Researcher: The target is bacterial D,D-heptose 1,7-bisphosphate phosphatase: MEKNNCIMTKKYIFLDRDGVIFKYRQNRYVNCVDDIEYIDGSLLALKKLHSAGVSVIVISNQAGVGKGLMMTEALSKITERMLDDAAKAGGEILDVFYCTHNVDENCDCRKPRPGLIFSAAKKYGFDPSKTYLIGDNISDIEAGRNGGCKTILVKTGNAALKPSDEWTAKPDFIEPDLLSAVKRVLNEDFGLI

The starting antibody Fv, numbered sequentially along each chain, is: VH: QVQLVQSGAEVKKPGSSVKVSCKASGYTFTVSSMNWVRQAPGQGLEWMGRVQVFYGKTDYAEKFKKRVTITADKSTSTAYMELSSLRSEDTAVYYCARELLWGNALDYWGQGTLVTVSS VL: EIVLTQSPDFQSVTPKEKVTITCSANSAISDVYWYQQKPDQSPKLWVHGTSNLASGVPSRFSGSGSGTDFTLTINSLEAEDAATYYCHHLYNGPLTFGGGTKVEIK

Structure prediction before any mutation:
């Protein structure tokens, strides 16, 4: 019981991008770096996770690429800026997993399907049931439950437009924003850091 | 357009080292991993390892882990593969291949670098 | 470690006939990737995400499969399709290739 303090347990968390880290854009994609706007406290939340030894994996539907509305290189530039901004704020985004299919391609990776969660879990060798998915949309909550994660819905995105009795999946928790969700995760599961 | 241009062919003696370069252009180098794959004459493709460019994190095949070092220089958009303690069975064509951070494929390949290890 | 086993190692096939190449993983994976390599050339990405043809790949090619068993099919073999085909995965641990399948025109 006492020797476990010599073994660092790697911890992971899944974050949606739009409506969680970036401000949600109704009916429009983040198409270039100039479109990036951070939700207040989101970069601080990434810092808190990094300081606690929790590795962030971003999962996101990016159908704009599959629809031809955004070039792959534009998505690369947006991603580079996000990684750099997180690092400058004292945080870290370990990896990103995007579904770039068109919505009608019936892929396994577009949320609410859990394919991106399983891909990340296989890549890093962890059990998704030992972590959370934080999202802004009920499709994120469904993906998290389908992947076996605990789920947190944040109110900084699209899901706040629907009454909760119409939700196809119920989140384990609801928080105002990413920073509040991260504080809950760290208090509930990481009292040791 | 995406290009990966590798350094030229080399002839090496057993026990020496070789360092192959791969200069990338036409894309955001830091949001990628550079993979190294070799092919001995008449043989199949053998993955050696990769470097995730943004953080410099590496994964190596166990077979090569003690002899290979893969690095990336962000300022020159160039990846390197160094293989030490060369043996005659290391004679092969060495390829670099791009993997976008989320792309899940080796979508662009360098032209290959022939390394001949002769005793 | 995920091991990819391709079958057959070699096929000599009459033009216009169907070619089937299989790739079996020793444990479940989400997707495989197929590469075509002609003599003295670099490999080219041919199929990504199991079933999506890379740009410029003729529609006579198709990929399918799930779990541990994946297939590359050429519905009607053309002369320019003579090549070696490799399957590949990008998941946890060493990223490995199948042993290759050489396809020749009879």
């Amino acid at each position: 019981m006492e020797k476990n303090n010599c073994i660092m347990t790697k911890k992971y968390i899944f974050l949606d991008r739009d409506g969680v880290i970036f401000k949600y854009r109704q009916n429009r994609y983040v198409n270039c770096v100039d479109d990036i706007e951070y939700i207040d406290g989101s970069l601080l939340a990434l810092k808190k996770l990094h300081s606690a030894g929790v590795s962030v994996i971003v999962i996101s539907n990016q159908a704009g690429v599959g629809k031809g509305l955004m070039m792959t290189e534009a998505l690369s530039k947006i991603t580079e800026r996000m990684l750099d901004d997180a690092a400058k704020a004292g945080g870290e985004i370990l990896d990103v997993f995007y579904c770039t299919h068109n919505v009608d391609e019936n892929c396994d990776c577009r949320k609410p399907r859990p394919g991106l969660i399983f891909s990340a879990a296989k890549k890093y060798g962890f059990d998704p049931s030992k972590t959370y998915l934080i999202g802004d949309n009920i499709s994120d909550i469904e993906a998290g439950r389908n992947g076996g994660c605990k789920t947190i819905l944040v109110k900084t995105g699209n899901a706040a437009l629907k009454p909760s009795d119409e939700w196809t999946a119920k989140p384990d928790f609801i928080e105002p924003d990413l920073l509040s969700a991260v504080k809950r995760v760290l208090n509930e599961d990481f009292g040791l850091i | 357009q995406v290009q990966l241009v590798q350094s030229g062919a080399e002839v090496k003696k057993p026990g020496s080292s070789v360092k192959v370069s791969c200069k990338a252009s036409g894309y955001t180098f830091t949001v990628s991993s550079m993979n190294w794959v070799r092919q001995a004459p008449g043989q199949g493709l053998e993955w050696m390892g990769r470097v995730q460019v943004f953080y410099g994190k590496t994964d190596y095949a166990e077979k090569f882990k003690k002899r290979v070092t893969i690095t990336a220089d962000k300022s020159t958009s160039t990846a390197y593969m160094e293989l030490s303690s060369l043996r005659s069975e290391d004679t092969a064509v060495y390829y670099c291949a791009r993997e976008l951070l989320w792309g899940n494929a080796l979508d662009y390949w360098g032209q290959g670098t022939l390394v001949t290890v002769s005793s | 470690e995920i091991v990819l086993t391709q079958s057959p190692d070699f096929q000599s096939v009459t033009p216009k006939e169907k070619v089937t190449i299989t790739c079996s993983a020793n444990s479940a994976i989400s997707d495989v990737y197929w590469y075509q390599q002609k003599p003295d050339q670099s490999p080219k990405l041919w199929v990504h995400g199991t079933s999506n043809l890379a740009s410029g790949v003729p529609s006579r090619f198709s990929g399918s499969g799930s779990g541990t068993d994946f297939t590359l099919t050429i519905n009607s073999l053309e002369a320019e399709d003579a090549a070696t085909y490799y399957c590949h995965h990008l998941y946890n641990g060493p990223l490995t290739f199948g042993g290759g399948t050489k396809v020749e025109i009879k």

Modeller: Every structure and change in binding discussed here is predicted rather than measured.

Researcher: VH Leu101, in CDR-H3, rests against the target's Val96. What consequence does L101M have for binding?

Modeller: Predicted binding becomes stronger, and this mutant becomes the reference for further substitutions. Methionine keeps Val96 and adds the target's Leu83 and Asp95. Its longer, flexible chain probably fits better between helix and strand.

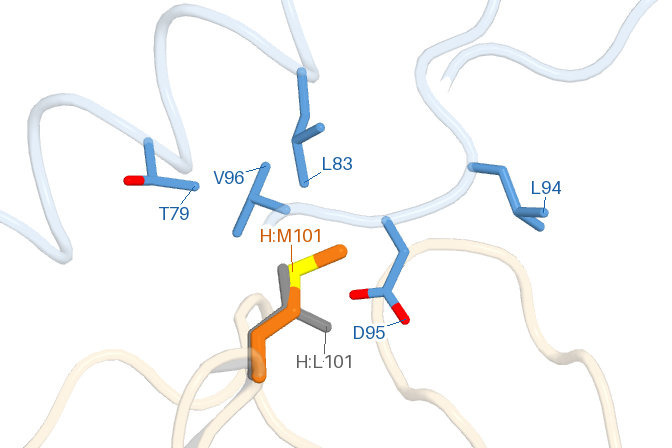
VH L101M, with the old side chain gray, the new one orange, and target Leu83, Asp95 and Val96 blue. Each close-up shows one of several predicted models, with close polar atoms joined by dashes; the text counts only contacts that most of the models share.

Researcher: VH Phe54 lies against target Leu83 and Asp84, while VL Ser30 hydrogen-bonds to target Lys122. Does VH F54N with VL S30D enhance affinity over the reference?

Modeller: No, predicted affinity is diminished. VL Asp30 forms a salt bridge with Lys122, but VH Asn54 keeps only Leu83. Losing the ring may outweigh the new charge pair, though neither substitution is isolated.

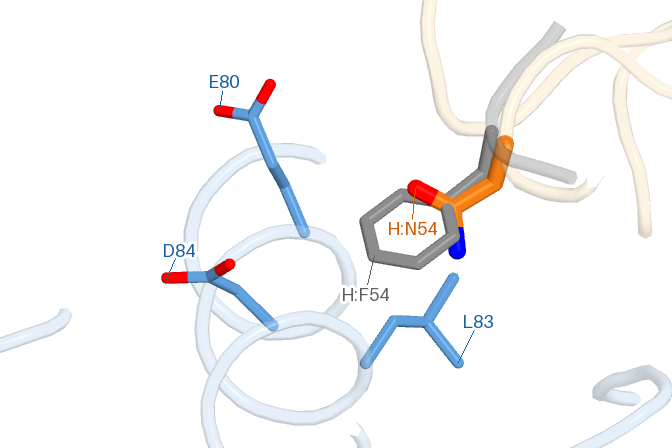
VH F54N beside target Glu80, Leu83 and Asp84.

Researcher: VH F54Y adds a hydroxyl to that same ring on Leu83 and Asp84. Gain, loss, or wash?

Modeller: A predicted wash, so phenylalanine stays. Tyrosine keeps Leu83 and hydrogen-bonds to the Asp84 side chain and both residues' backbones. Elsewhere, VH Lys57 loses its salt bridge to target Glu92, and VH Arg50 no longer sits near the like-charged target Lys123. These changes may cancel.

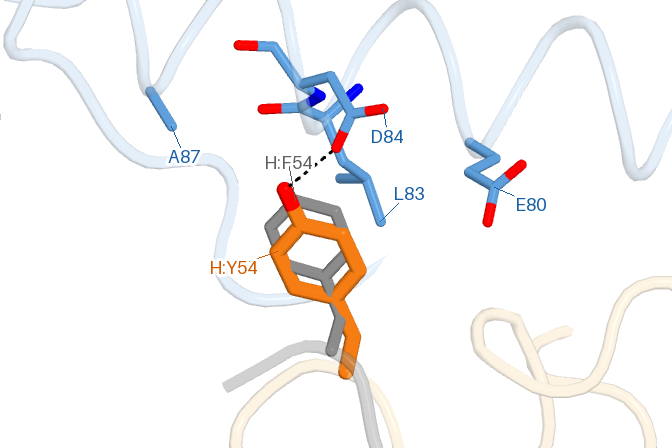
VH F54Y beside target Leu83, Asp84 and Ala87.

Researcher: VH Ser33, in CDR-H1, makes no consistent contact. Say what S33Y does to the interaction.

Modeller: Nothing notable; the modelled interaction holds, and the reference stays. Tyrosine hydrogen-bonds to target Lys123, which perhaps only repays the cost of displacing water.

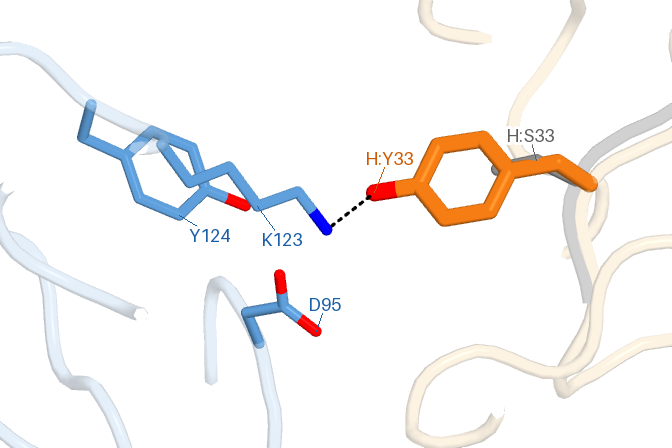
VH S33Y near target Asp95, Lys123 and Tyr124.

Researcher: VH Tyr55 contacts the target loop at Glu92 and Ile93, hydrogen-bonding to the latter's backbone. VL Tyr91 leans on target Lys122. How do VH Y55L and VL Y91Q alter the interaction?

Modeller: The computed interaction is enhanced, and both enter the reference. VH Leu55 contacts target Glu92 and Leu94, while VL Gln91 keeps Lys122. VH Gln52 gains a hydrogen bond to the Leu94 backbone, and VH Phe54 reaches target Ala87, although VH Lys57 loses its salt bridge and VH Met101 leaves Asp95. The smaller leucine may let CDR-H2 settle closer, but either substitution could be responsible.

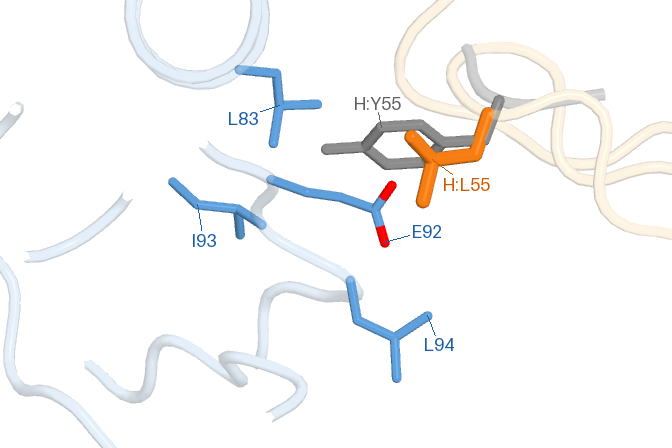
VH Y55L beside target Glu92, Ile93 and Leu94.

Researcher: VH Val31 sits against the target helix at Ser76, Thr79 and Glu80, and VH Met101 against Leu83 and Val96. Do V31K and M101W make a better binder?

Modeller: No, a far worse one by prediction. The mutant cannot be placed reliably on the target, so its contacts are unknown. Either larger side chain might crowd the interface.

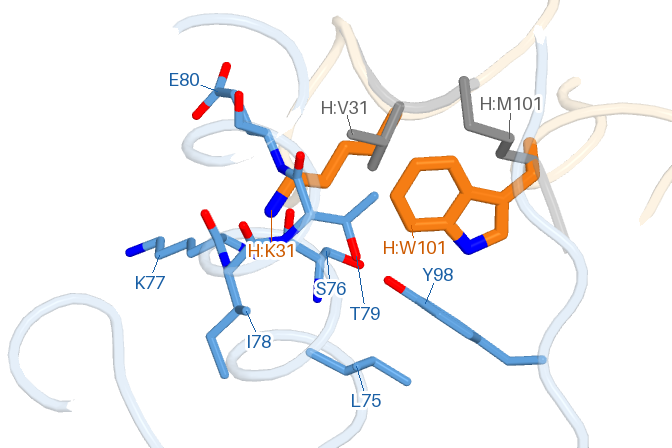
VH V31K and M101W, overlaid on the reference pose, with target Leu75 through Glu80 and Tyr98.

Researcher: VH Leu55 contacts target Glu92 and Leu94. What does L55N mean for binding?

Modeller: Binding is expected to weaken. Asparagine only grazes those residues, and VH Gln52 loses its hydrogen bond, though VH Met101 regains Asp95. Since the two side chains are similar in size, leucine's nonpolar surface seems to matter.

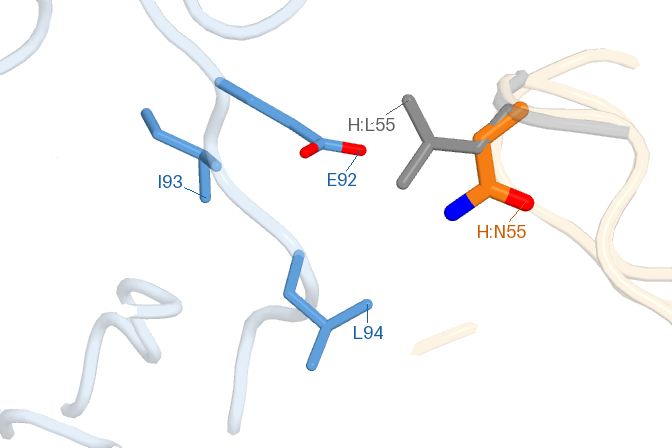
VH L55N beside target Glu92, Ile93 and Leu94.

Researcher: VH Met101 touches target Leu83 and Val96. Does the M101E mutant show enhanced affinity?

Modeller: No, computed affinity is greatly diminished, and no dependable binding arrangement emerges. Glutamate would probably bury a charge against these hydrophobic residues, close to the target's acidic Asp95.

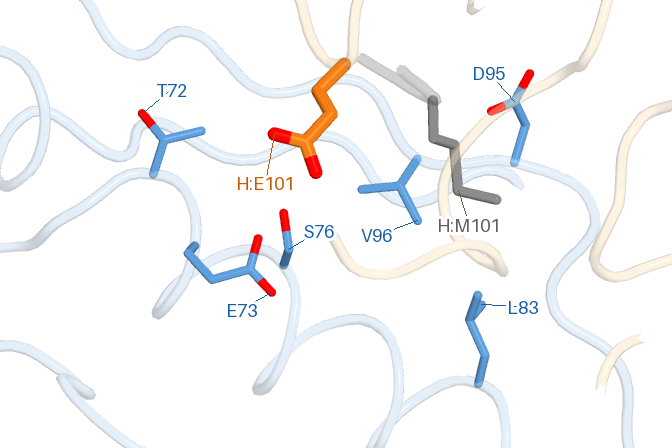
VH M101E, overlaid on the reference pose, with target Leu83, Asp95 and Val96.

Researcher: Quick check on VH V31R, replacing the valine against target Ser76, Thr79 and Glu80: gain, loss, or wash?

Modeller: A large predicted loss, with the antibody's placement uncertain. Arginine could in principle pair with Glu80, but there is probably too little room against the helix.

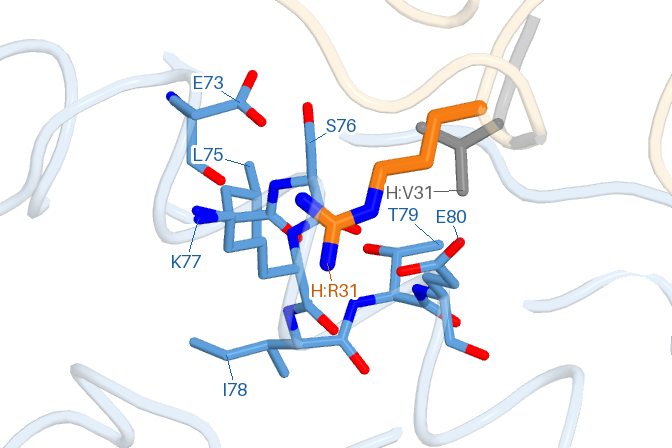
VH V31R, overlaid on the reference pose, with target Ser76, Thr79 and Glu80.

Researcher: In VH, Phe54 contacts target Leu83, Asp84 and Ala87; Lys57 contacts target Leu94; and Met101 contacts target Leu83 and Val96. What do F54W, K57D and M101A do together?

Modeller: They greatly loosen the modelled interaction. Tryptophan contacts Leu83 and target Asp95 and hydrogen-bonds to the Leu94 backbone, while aspartate and alanine scarcely reach the target. VH Val31 also loses Ser76 and VL Ser30 its bond to Lys122, which VL Asn92 now touches. Lost packing is a plausible cause, but no single substitution can be blamed.

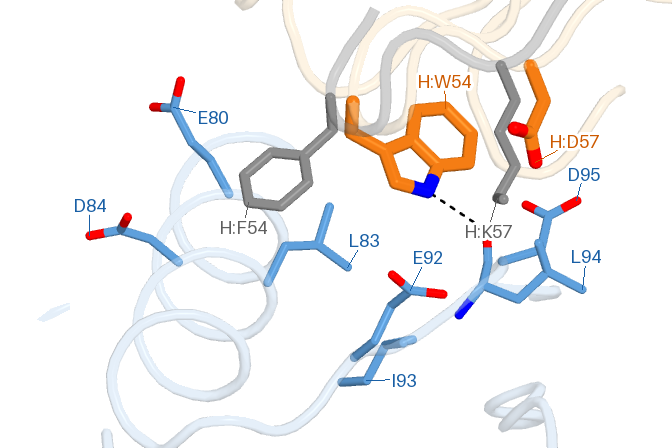
VH F54W and K57D near target Leu83, Asp84, Leu94 and Asp95.

Researcher: VH Ser33 and VL Gly93 have no consistent partner, and VL Gln91 rests on target Lys122. State how VH S33Y with VL Q91L and G93K alters the interaction.

Modeller: The predicted interaction is enhanced, and all three join the reference. VH Tyr33 hydrogen-bonds to target Asp95 and Lys123, VL Leu91 keeps Lys122, and VL Lys93 finds no lasting contact. VH Met101 regains Asp95, and Lys122 trades its bond with VL Ser30 for contact with VL Asn92. The added Asp95 bond may help, as may leucine against lysine's hydrocarbon stem. S33Y alone is neutral in the earlier background, so credit belongs to the combination.

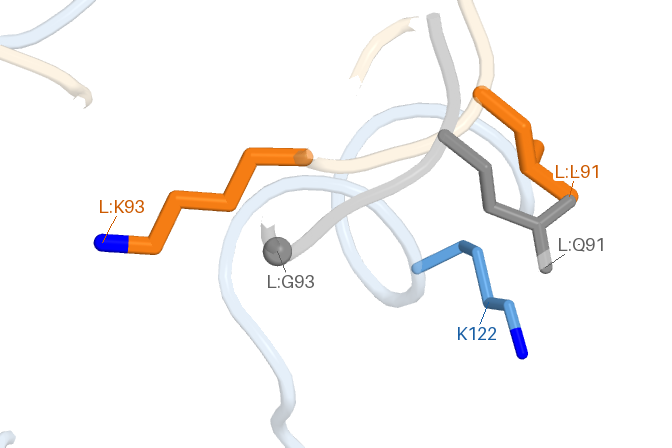
VL Q91L and G93K with target Lys122.

Researcher: VH Val31 now touches target Thr79 and Glu80. Does V31L make this a better binder?

Modeller: No, it is predicted to be far worse. Leucine keeps both and adds target Ser76, but VH Thr28 loses Ser76 and its backbone hydrogen bond to target Glu73, while VH Phe54 loses Ala87. Even a little extra bulk appears to push neighbours off the helix.

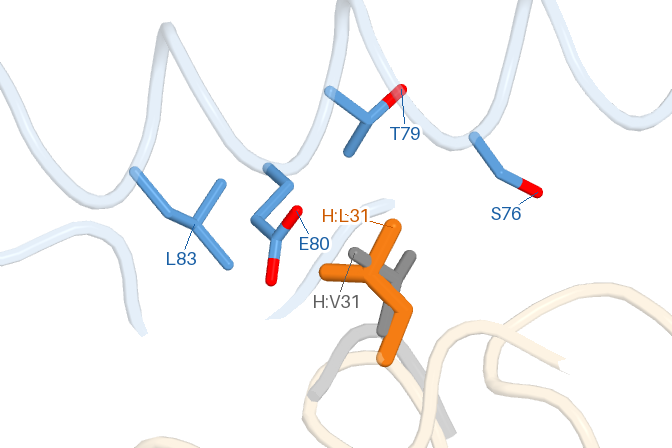
VH V31L beside target Ser76, Thr79 and Glu80.

Researcher: VH Thr30 hydrogen-bonds to target Glu80. What consequence does T30R have?

Modeller: Essentially none; predicted binding is about the same, and threonine stays. Arginine lies along Glu80 and forms salt bridges with it and target Asp84, while VH Phe54 loses Ala87. The cost of desolvating and immobilising arginine may offset those bridges.

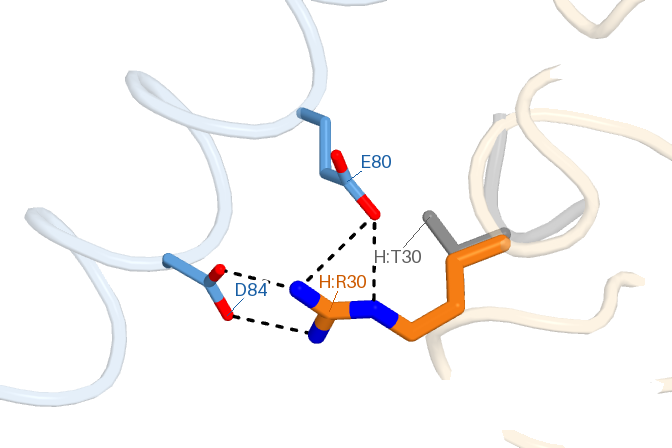
VH T30R beside target Glu80 and Asp84.

Researcher: VH Tyr33 hydrogen-bonds to target Asp95 and Lys123. Does Y33G enhance affinity over the reference?

Modeller: No, expected affinity is sharply diminished, and the complex has no trustworthy geometry. Glycine cannot make those bonds, but serine is tolerated in earlier designs without them. Added backbone flexibility may therefore contribute too.

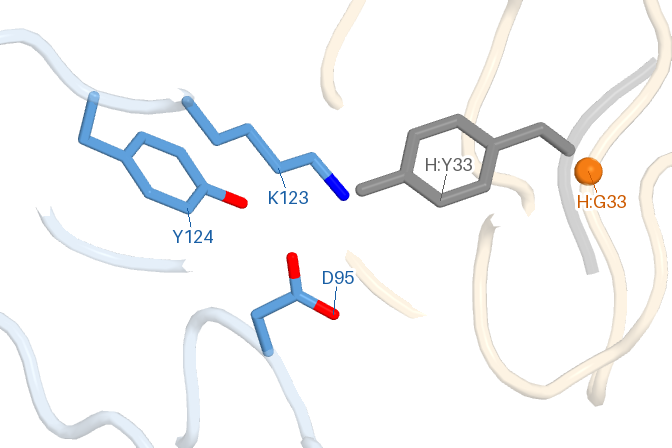
VH Y33G, overlaid on the reference pose, with target Asp95, Lys123 and Tyr124.

Researcher: VH Arg50 lies near the like-charged target Lys123, VH Phe54 covers target Leu83, Asp84 and Ala87, and VL Leu91 touches target Lys122. VH R50L and F54E with VL L91G: gain, loss, or wash?

Modeller: A large computed loss. VH Leu50 has no consistent contact, VL Gly91 just brushes Lys123, and VH Glu54 keeps Leu83 but brings negative charge beside Asp84. VH Gln52 also loses its hydrogen bond. Repulsion and lost packing probably outweigh the restored VH Lys57 salt bridge and a new bond from the VL Ala28 backbone to Lys122, though the substitutions' shares are unknown.

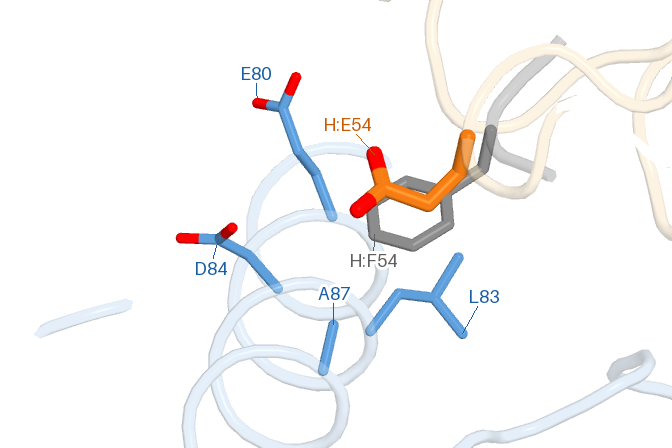
VH F54E beside target Leu83, Asp84 and Ala87.

Researcher: VH Thr28 hydrogen-bonds to target Glu73 through backbone and side chain, and touches Ser76 and Glu80. VH Val31 meets target Thr79 and Glu80, and VH Arg50 neighbours target Lys123. Say what T28R, V31S and R50E do.

Modeller: They loosen the predicted interaction severely, leaving no credible placement whose contacts could explain it. The new charges look complementary to the target, but disturbing the compact residues against the helix may cost more.

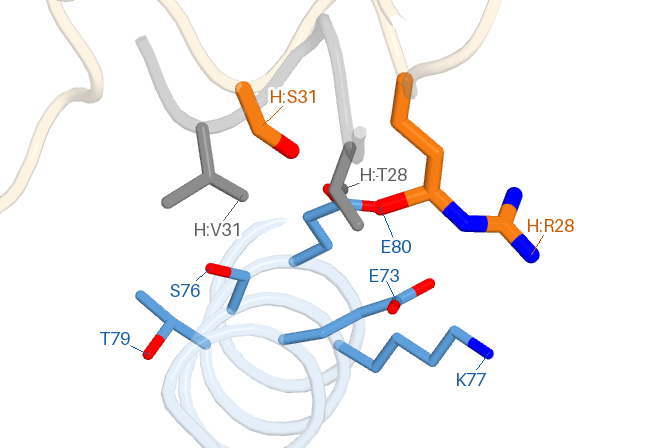
VH T28R and V31S, overlaid on the reference pose, with target Glu73, Ser76, Thr79 and Glu80.

Researcher: Which design is best overall?

Modeller: The one carrying VH S33Y, Y55L and L101M with VL Y91L and G93K. It has a confidently modelled interface and is predicted to bind far better than the start: VH: QVQLVQSGAEVKKPGSSVKVSCKASGYTFTVSYMNWVRQAPGQGLEWMGRVQVFLGKTDYAEKFKKRVTITADKSTSTAYMELSSLRSEDTAVYYCARELMWGNALDYWGQGTLVTVSS VL: EIVLTQSPDFQSVTPKEKVTITCSANSAISDVYWYQQKPDQSPKLWVHGTSNLASGVPSRFSGSGSGTDFTLTINSLEAEDAATYYCHHLLNKPLTFGGGTKVEIK

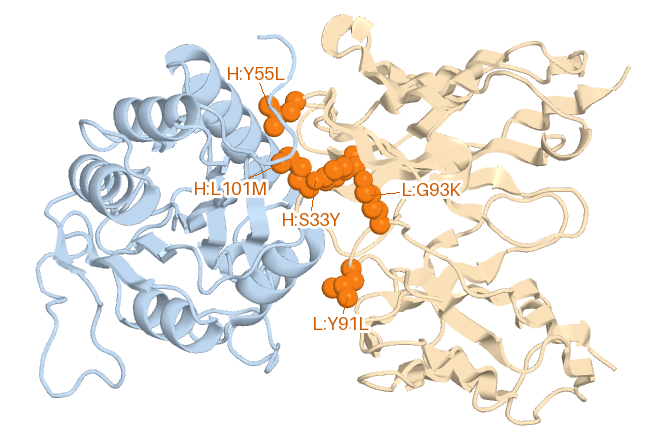
The final complex, with the target pale blue, the antibody pale orange and side chains differing from the start as orange spheres.

Researcher: What does this target want from a binder?

Modeller: Along the target helix from Glu73 to Glu80, the predictions favor compact residues: hydrogen-bonding VH Thr28 and, especially, VH Val31. VH position 30 accepts threonine or arginine. VH Trp102, never varied, covers target Leu75, Ser76, Thr79 and Tyr98.

Around target Leu83, Leu94 and Val96, they favor hydrophobic packing in VH: methionine at 101, phenylalanine or tyrosine at 54, and leucine at 55, with Gln52 bonding to the target backbone. They also favor the combination in which VH Tyr33 links target Asp95 and Lys123 while VL Leu91 rests on Lys122.

They argue against extra bulk at VH 31, glycine at VH 33, asparagine at VH 55 and glutamate at VH 101, and, from combined mutants only, against losing the ring at VH 54. Extra hydrogen bonds or salt bridges alone bring no clear predicted gain, so close packing without crowding comes first.